Biochemist: What are the two sequences?

Structural biologist: The target is a DUF5615 domain-containing protein from a Thermoproteota archaeon, possibly just one domain of it: MKVLTVGDLGIRGADDEEVLEAAAGLRVPLLSLDVKDFSRLHVSWLNGRMAHFGIILVSTKSLRILGPGGVAARVVEVLGWYRGQTGWVHYV

The starting binder is a nanobody: QVQLVESGGGLVQTGDSLRLSCAASGRLSDIFFLGWFRQAPGKERELVAAIFLFDDSTYYADFAKGRFTISRDNAKNMLYLRMSSLKPEDTAVYYCAAERIGYSSGYNYENLYWGQGTQVTVSS

Backbone model:
């Protein structure tokens, strides 16, 4: 599974747009718990006619219900559904 | 699919307020956001505001912040845009739009659902 998480870059002081730009540069989806900020960023990129390679958003509610293992299983399914596509957003 | 029908446009004066409405129907259960875009003559269509159906949080273009408010009525499947302190540069056709979860919109808006638009004209 090839996906970039906010934690991989956000701890180093990168803002959300920098993280999405990094994921787009690597041509991989972005996985984030920061549902609100990345939903807004998706719309901002759409308005600017820029595309990313996918954003998977995980709410704290979903993480509580499914646990980390359940979330991971859902992420794998989502990645299969959108393989090769750009510009998509999916909630887990 | 999704059908979107705008209303509430018209001719107003600088400084006035106006509320746009959008009736949404069809399959709405997997909509990621509902929003308003506008297109002035000779310009590209641009986002005004969006509301995310997951948590009802909102996003505003810079020119809209402080002047425009997006809201929706879940029971009636209505989307609203209240515009205040209108200026001549707000003159445009305003479009209601929707994006489904998982659909790729790319960079040309081809996968968004659009209404037919409603004209707003702000005179000096």
């Amino acid at each position: 599974m090839k996906v970039l998480t906010v934690g991989d870059l956000g701890i180093r002081g990168a803002d959300d747009e920098e993280v999405l730009e990094a994921a787009a540069g690597l041509r991989v989806p972005l996985l984030s718990l920061d549902v609100k900020d990345f939903s807004r960023l998706h719309v901002s990129w759409l308005n600017g006619r820029m595309a990313h390679f996918g954003i998977i958003l995980v709410s704290t509610k979903s993480l509580r219900i499914l646990g980390p293992g359940g979330v991971a299983a859902r992420v794998v399914e989502v990645l299969g559904w959108y393989r090769g596509q750009t510009g998509w957003v999916h909630y887990v | 699919q999704v059908q979107l029908v705008e209303s509430g446009g018209g001719l107003v004066q600088t400084g006035d307020s106006l509320r746009l409405s959008c009736a949404a129907s069809g399959r709405l259960s997997d909509i990621f956001f509902l929003g308003w875009f506008r297109q002035a003559p000779g310009k590209e269509r641009e986002l005004v505001a969006a509301i995310f159906l997951f948590d009802d949080s909102t996003y505003y273009a810079d020119f809209a912040k402080g002047r425009f408010t997006i809201s929706r009525d879940n029971a009636k499947n209505m989307l609203y845009l209240r515009m205040s302190s209108l200026k001549p540069e707000d003159t445009a056709v305003y479009y209601c739009a929707a994006e489904r979860i998982g659909y790729s919109s790319g960079y040309n808006y081809e996968n968004l659902y659009w209404g037919q638009g409603t004209q707003v004209t702000v005179s000096s």

Numbering runs sequentially along each chain, with no antibody scheme. All structures and changes in binding are computed, and none is confirmed by measurement.

Biochemist: Where is the site?

Structural biologist: It spans the target's helical residues from V35 to N47, loop residue R49, and strand residues including V89, H90 and Y91. The nanobody uses all three CDRs and part of its framework.

Biochemist: What does Y59->E do?

Structural biologist: The binder's Y59, in CDR2, rests against target R40, V43 and S44. The mutant ranks worse, so tyrosine stays. Glutamate forms a salt bridge with R40, which apparently cannot repay the lost packing.

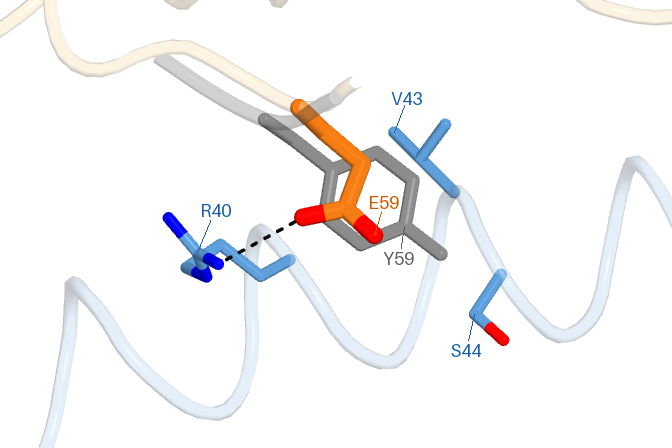
Y59->E beside target R40, V43 and S44, with the old side chain gray, the new one orange and target residues blue. Dashes in these pictures mark polar contacts in a single prediction; a bond that most other predictions lack is treated as absent in the text.

Biochemist: And E99->R in CDR3?

Structural biologist: E99 lies against the target's H42 and hydrogen-bonds to it. Computed binding goes down sharply, and the mutation is dropped. No reliable pose emerges, but a long, positive side chain seems a poor substitute for a hydrogen-bond acceptor.

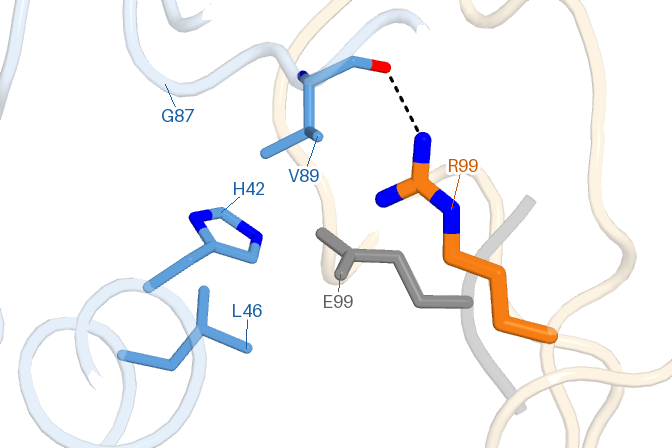
E99->R with target H42, L46, G87 and V89.

Biochemist: What about Y59->M?

Structural biologist: This again replaces the ring touching target R40, V43 and S44. It is predicted to be neutral and is not adopted. Methionine loses S44 but still covers R40 and V43, so a flexible nonpolar chain can probably do the ring's job.

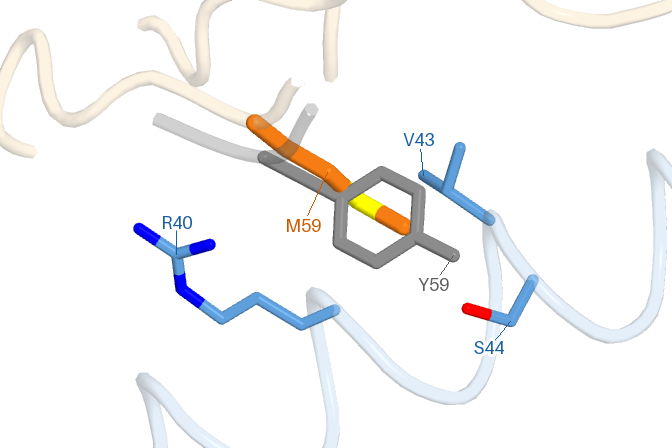
Y59->M with target R40, V43 and S44.

Biochemist: How does I101->Q fare?

Structural biologist: I101, in CDR3, leans on the target's H90. The mutant scores above the starting design and becomes the best design so far. Glutamine hydrogen-bonds to the backbone of target Y91, while binder F32 picks up target L57. The amide likely helps by satisfying a strand backbone group, which isoleucine's side chain cannot do.

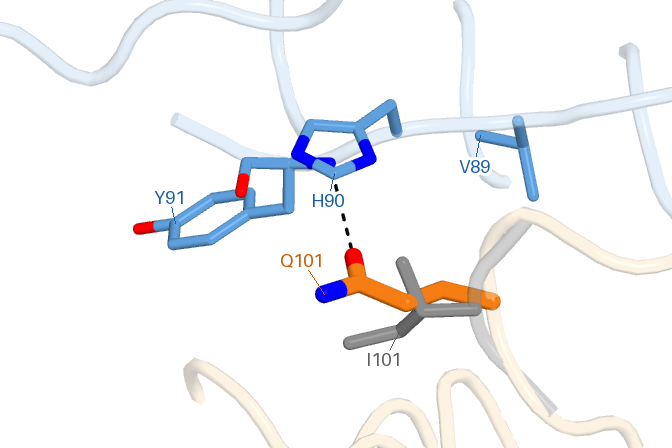
I101->Q with target V89, H90 and Y91.

Biochemist: What happens with S104->A?

Structural biologist: This CDR3 serine touches target G87 and hydrogen-bonds to its backbone. Computed binding is about unchanged, and serine stays. Alanine only grazes target Q85, T86 and G87, and binder E44 loses its packing against target R49. The serine's bond seems to add little.

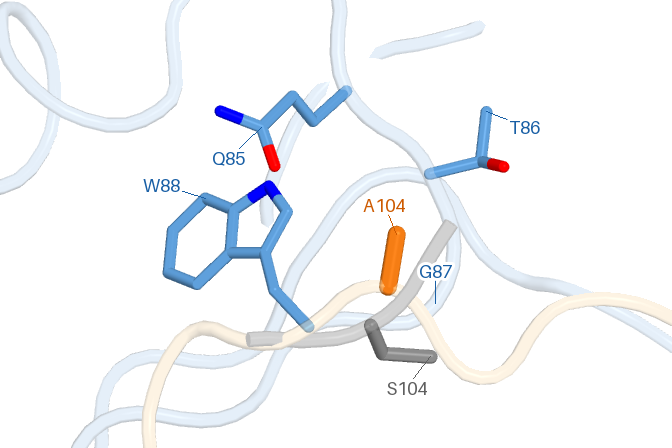
S104->A with target Q85, T86, G87 and W88.

Biochemist: And Q101->R?

Structural biologist: Q101 holds that hydrogen bond to the target's Y91 backbone. The predicted effect is strongly negative, so glutamine remains. Arginine merely brushes target Y82, V89, H90 and Y91. It can donate hydrogen bonds too, but its length and charge presumably suit this spot poorly.

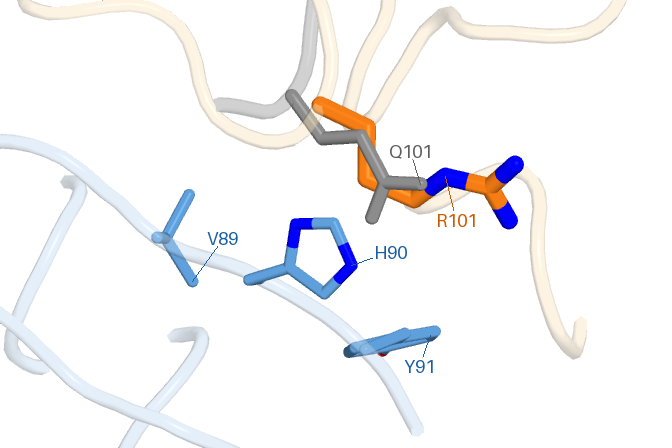
Q101->R with target V89, H90 and Y91.

Biochemist: What does F32->Y do in CDR1?

Structural biologist: F32 sits against target S39, H42, L57 and V89, between helix and strands. The mutant ranks far worse and is discarded. Tyrosine touches H42, V89 and Y91 but loses S39 and L57, suggesting that the hydroxyl keeps the ring from settling into this partly hydrophobic pocket.

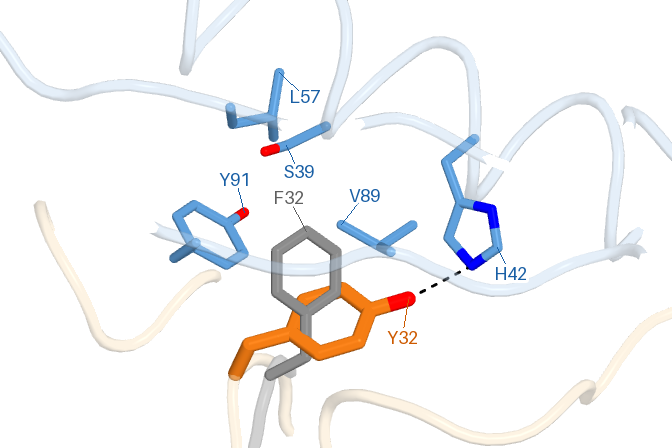
F32->Y with target S39, H42, L57, V89 and Y91.

Biochemist: And F54->D in CDR2?

Structural biologist: F54 covers the target's V35, S39 and Y91. The mutation is predicted to be strongly deleterious and is not kept. The pose is too uncertain to read contacts from, but a small charged group is probably a poor cover for valine and an aromatic ring.

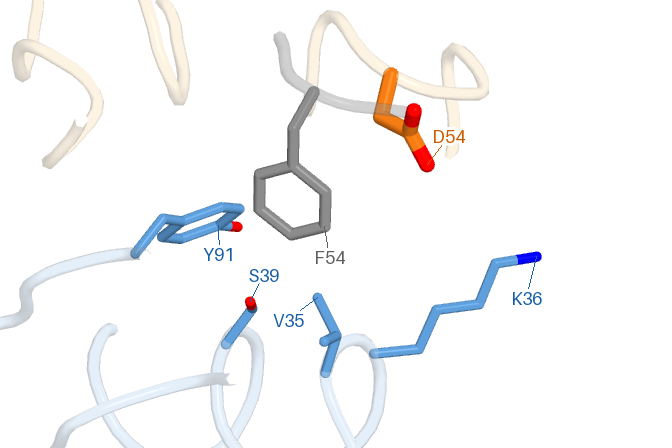
F54->D with target V35, K36, S39 and Y91.

Biochemist: What about F54->Y?

Structural biologist: It replaces the same ring over target V35, S39 and Y91. Computed binding goes up, making this the best design so far, with Q101 and Y54. Tyrosine keeps all three contacts and adds hydrogen bonds to S39 and the V35 backbone. The hydroxyl apparently finds partners without costing any packing.

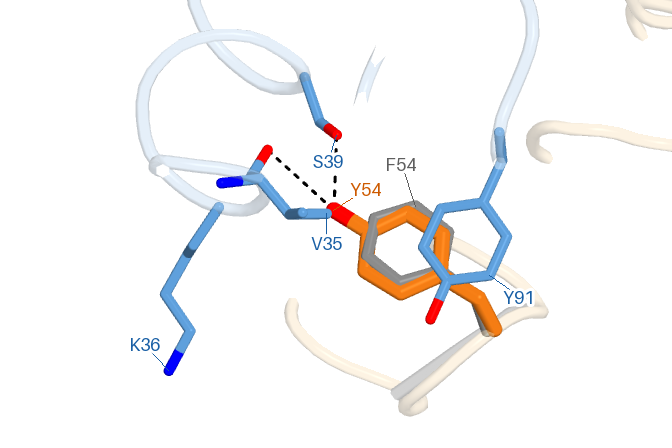
F54->Y with target V35, K36, S39 and Y91.

Biochemist: What does Y59->M do in this background?

Structural biologist: Y59 still contacts target R40, V43 and S44. The predicted effect is positive, and M59 joins the best design so far. Methionine touches R40 and V43 as before, while contacts shift elsewhere. Binder F32 and Q101 gain packing on target Y91, and binder G102 trades its backbone hydrogen bond with target V89 for one with Y82. Binder Y107 and Y109 lose target A51 and L46, respectively.

The local contacts don't explain why this step differs from the earlier one. The effect may depend on Q101, Y54 or both.

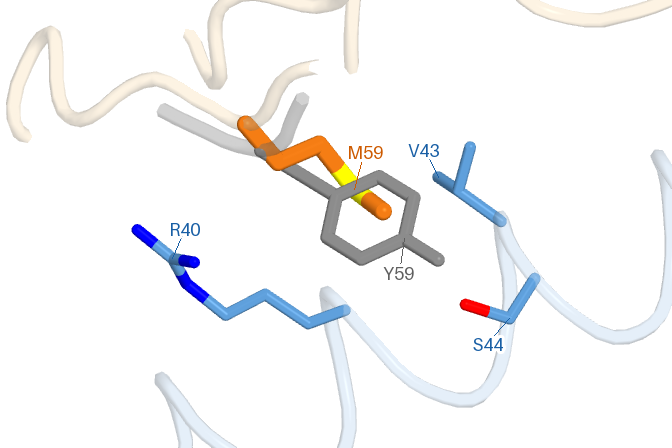
Y59->M with target R40, V43 and S44.

Biochemist: And F32->Y with those mutations in place?

Structural biologist: F32 now touches target S39, H42, L57, V89 and Y91. The mutant scores far below the best design so far, and phenylalanine stays. Tyrosine hydrogen-bonds to H42 but again gives up S39 and L57. Filling the pocket seems to matter more than the added bond.

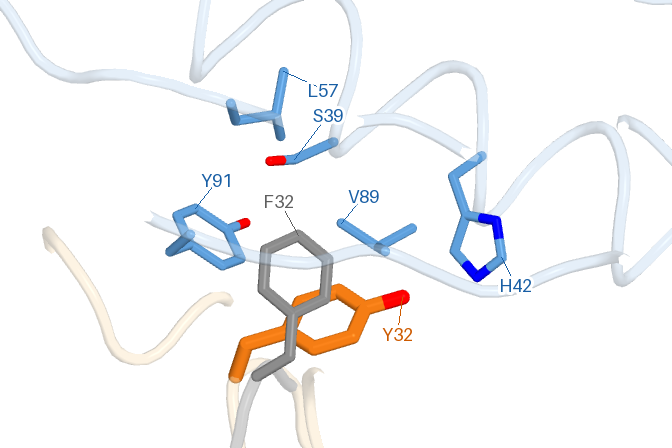
F32->Y with target S39, H42, L57, V89 and Y91.

Biochemist: How about F32->I?

Structural biologist: Starting from the same ring between the target's helix and strands, computed binding goes down, and the mutation is set aside. Isoleucine reaches only target Y91, and binder Y54 loses its packing and hydrogen bond with target S39. Hydrophobicity alone is apparently not enough without the ring's reach and flat shape.

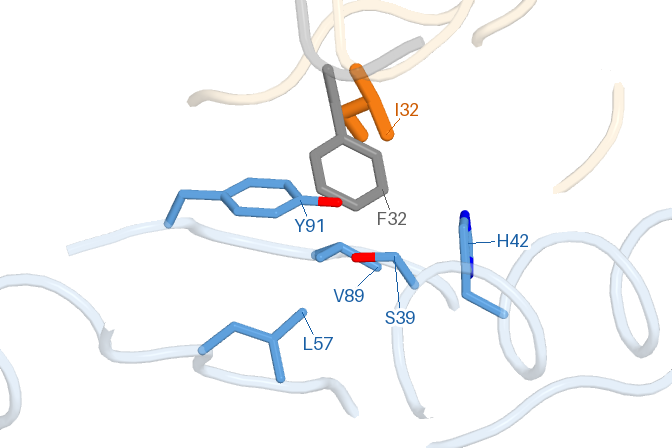
F32->I with target S39, H42, L57, V89 and Y91.

Biochemist: What does Y54->W do?

Structural biologist: In the current model, Y54 lies on target V35, S39 and Y91 and hydrogen-bonds to S39. The mutant ranks worse, so tyrosine is retained. Tryptophan keeps V35 and Y91 but loses S39 altogether, probably because the larger ring offers no similarly placed polar group.

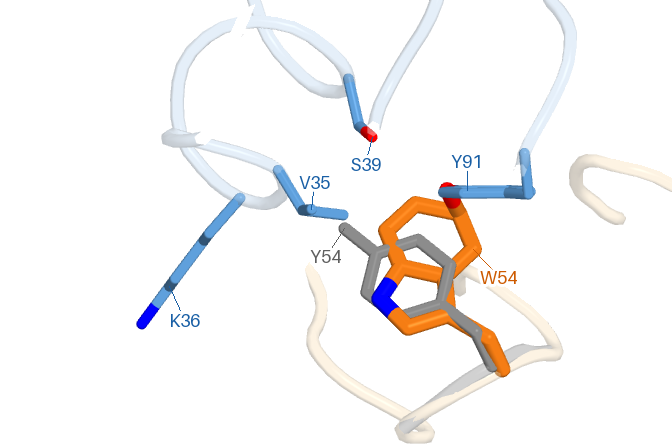
Y54->W with target V35, K36, S39 and Y91.

Biochemist: And F32->D?

Structural biologist: This replaces the ring contacting target S39, H42, L57, V89 and Y91. The predicted effect is strongly negative, and F32 stays. Aspartate touches only Y91, and the pose shifts. Among other changes, binder Y54 leaves target S39 for S59, and binder G102 switches from target Y82 back to V89. A short, charged side chain likely neither fills nor suits the pocket.

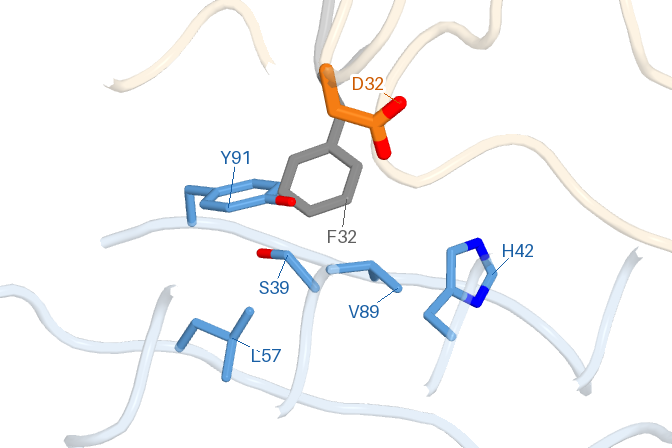
F32->D with target S39, H42, L57, V89 and Y91.

Biochemist: What happens with E99->A?

Structural biologist: E99 still packs against and hydrogen-bonds to target H42. Computed binding goes down steeply, so glutamate is kept. Alanine makes no lasting contact, and the nanobody shifts: its F32 loses target S39 and L57, and its F33 loses L46. Together with the arginine result, this suggests that the bond to H42 helps seat the interface.

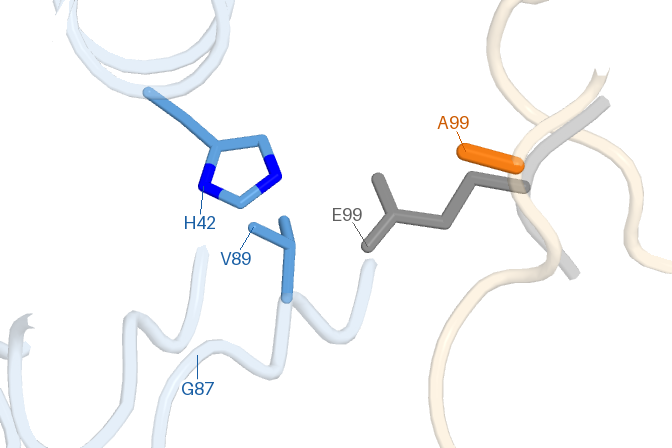
E99->A with target H42, G87 and V89.

Biochemist: And F32->G?

Structural biologist: That removes the side chain lying among target S39, H42, L57, V89 and Y91. It is predicted to be strongly deleterious and is not carried forward. Glycine holds no stable contact, and the pose moves. Binder Y54 loses its bond to target S39, and binder Q101 leaves target H90. New contacts from CDR3 apparently cannot compensate for an empty pocket.

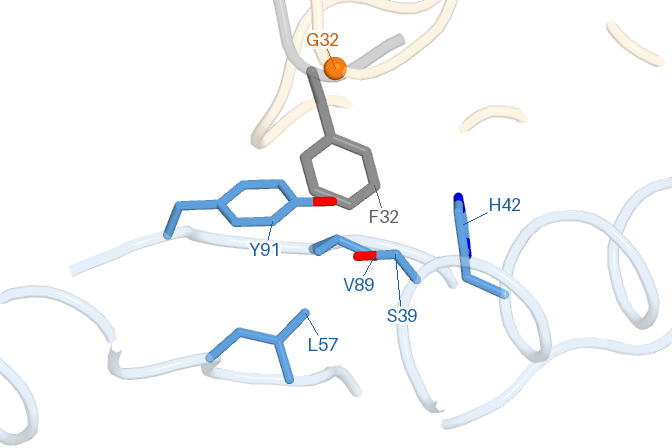
F32->G with target S39, H42, L57, V89 and Y91.

Biochemist: What about Q101->I?

Structural biologist: Q101 now rests on target H90 and Y91 and hydrogen-bonds to the Y91 backbone. The reversal scores below the best design so far, and glutamine stays. Isoleucine retains only packing on Y91, which supports the idea that the amide's bond is useful in this background too.

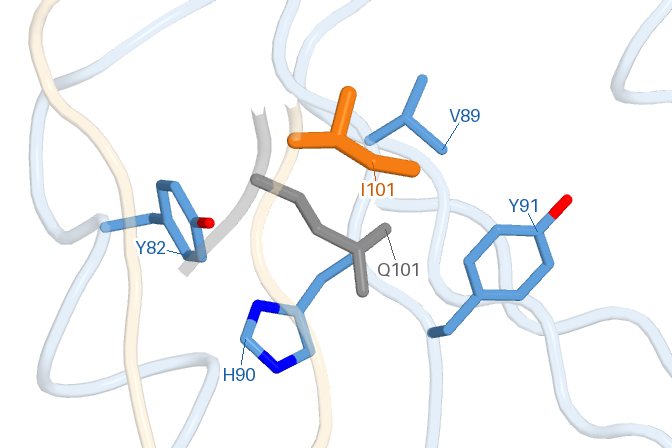
Q101->I with target Y82, V89, H90 and Y91.

Biochemist: Which design is best overall?

Structural biologist: The one carrying I101->Q, F54->Y and Y59->M. It ranks far better than the start, with a confidently predicted interface: QVQLVESGGGLVQTGDSLRLSCAASGRLSDIFFLGWFRQAPGKERELVAAIFLYDDSTMYADFAKGRFTISRDNAKNMLYLRMSSLKPEDTAVYYCAAERQGYSSGYNYENLYWGQGTQVTVSS

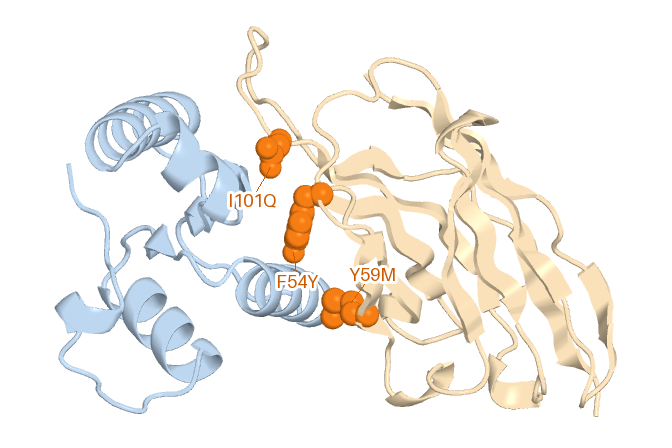
The final complex, with the target pale blue, the binder pale orange and side chains that differ from the start as orange spheres.

Biochemist: So what does this target want from a binder?

Structural biologist: The predictions favor phenylalanine at binder position 32, filling the pocket between helix and strands, and glutamate at 99, bonded to target H42. They favor tyrosine at 54, combining packing with a bond to target S39, and glutamine at 101, reaching the target's Y91 backbone. Position 59 prefers nonpolar cover for target R40 and V43, with methionine ahead of tyrosine only in the later background. Position 104 tolerates alanine. Binder F33, F52 and the framework contacts persist, but their importance is untested.

The predictions argue against shrinking the ring at 32 or giving it a hydroxyl, against aspartate or tryptophan at 54, against arginine at 99 or 101, and against alanine at 99. Overall, they favor polar bonds that add to existing packing over those made at its expense.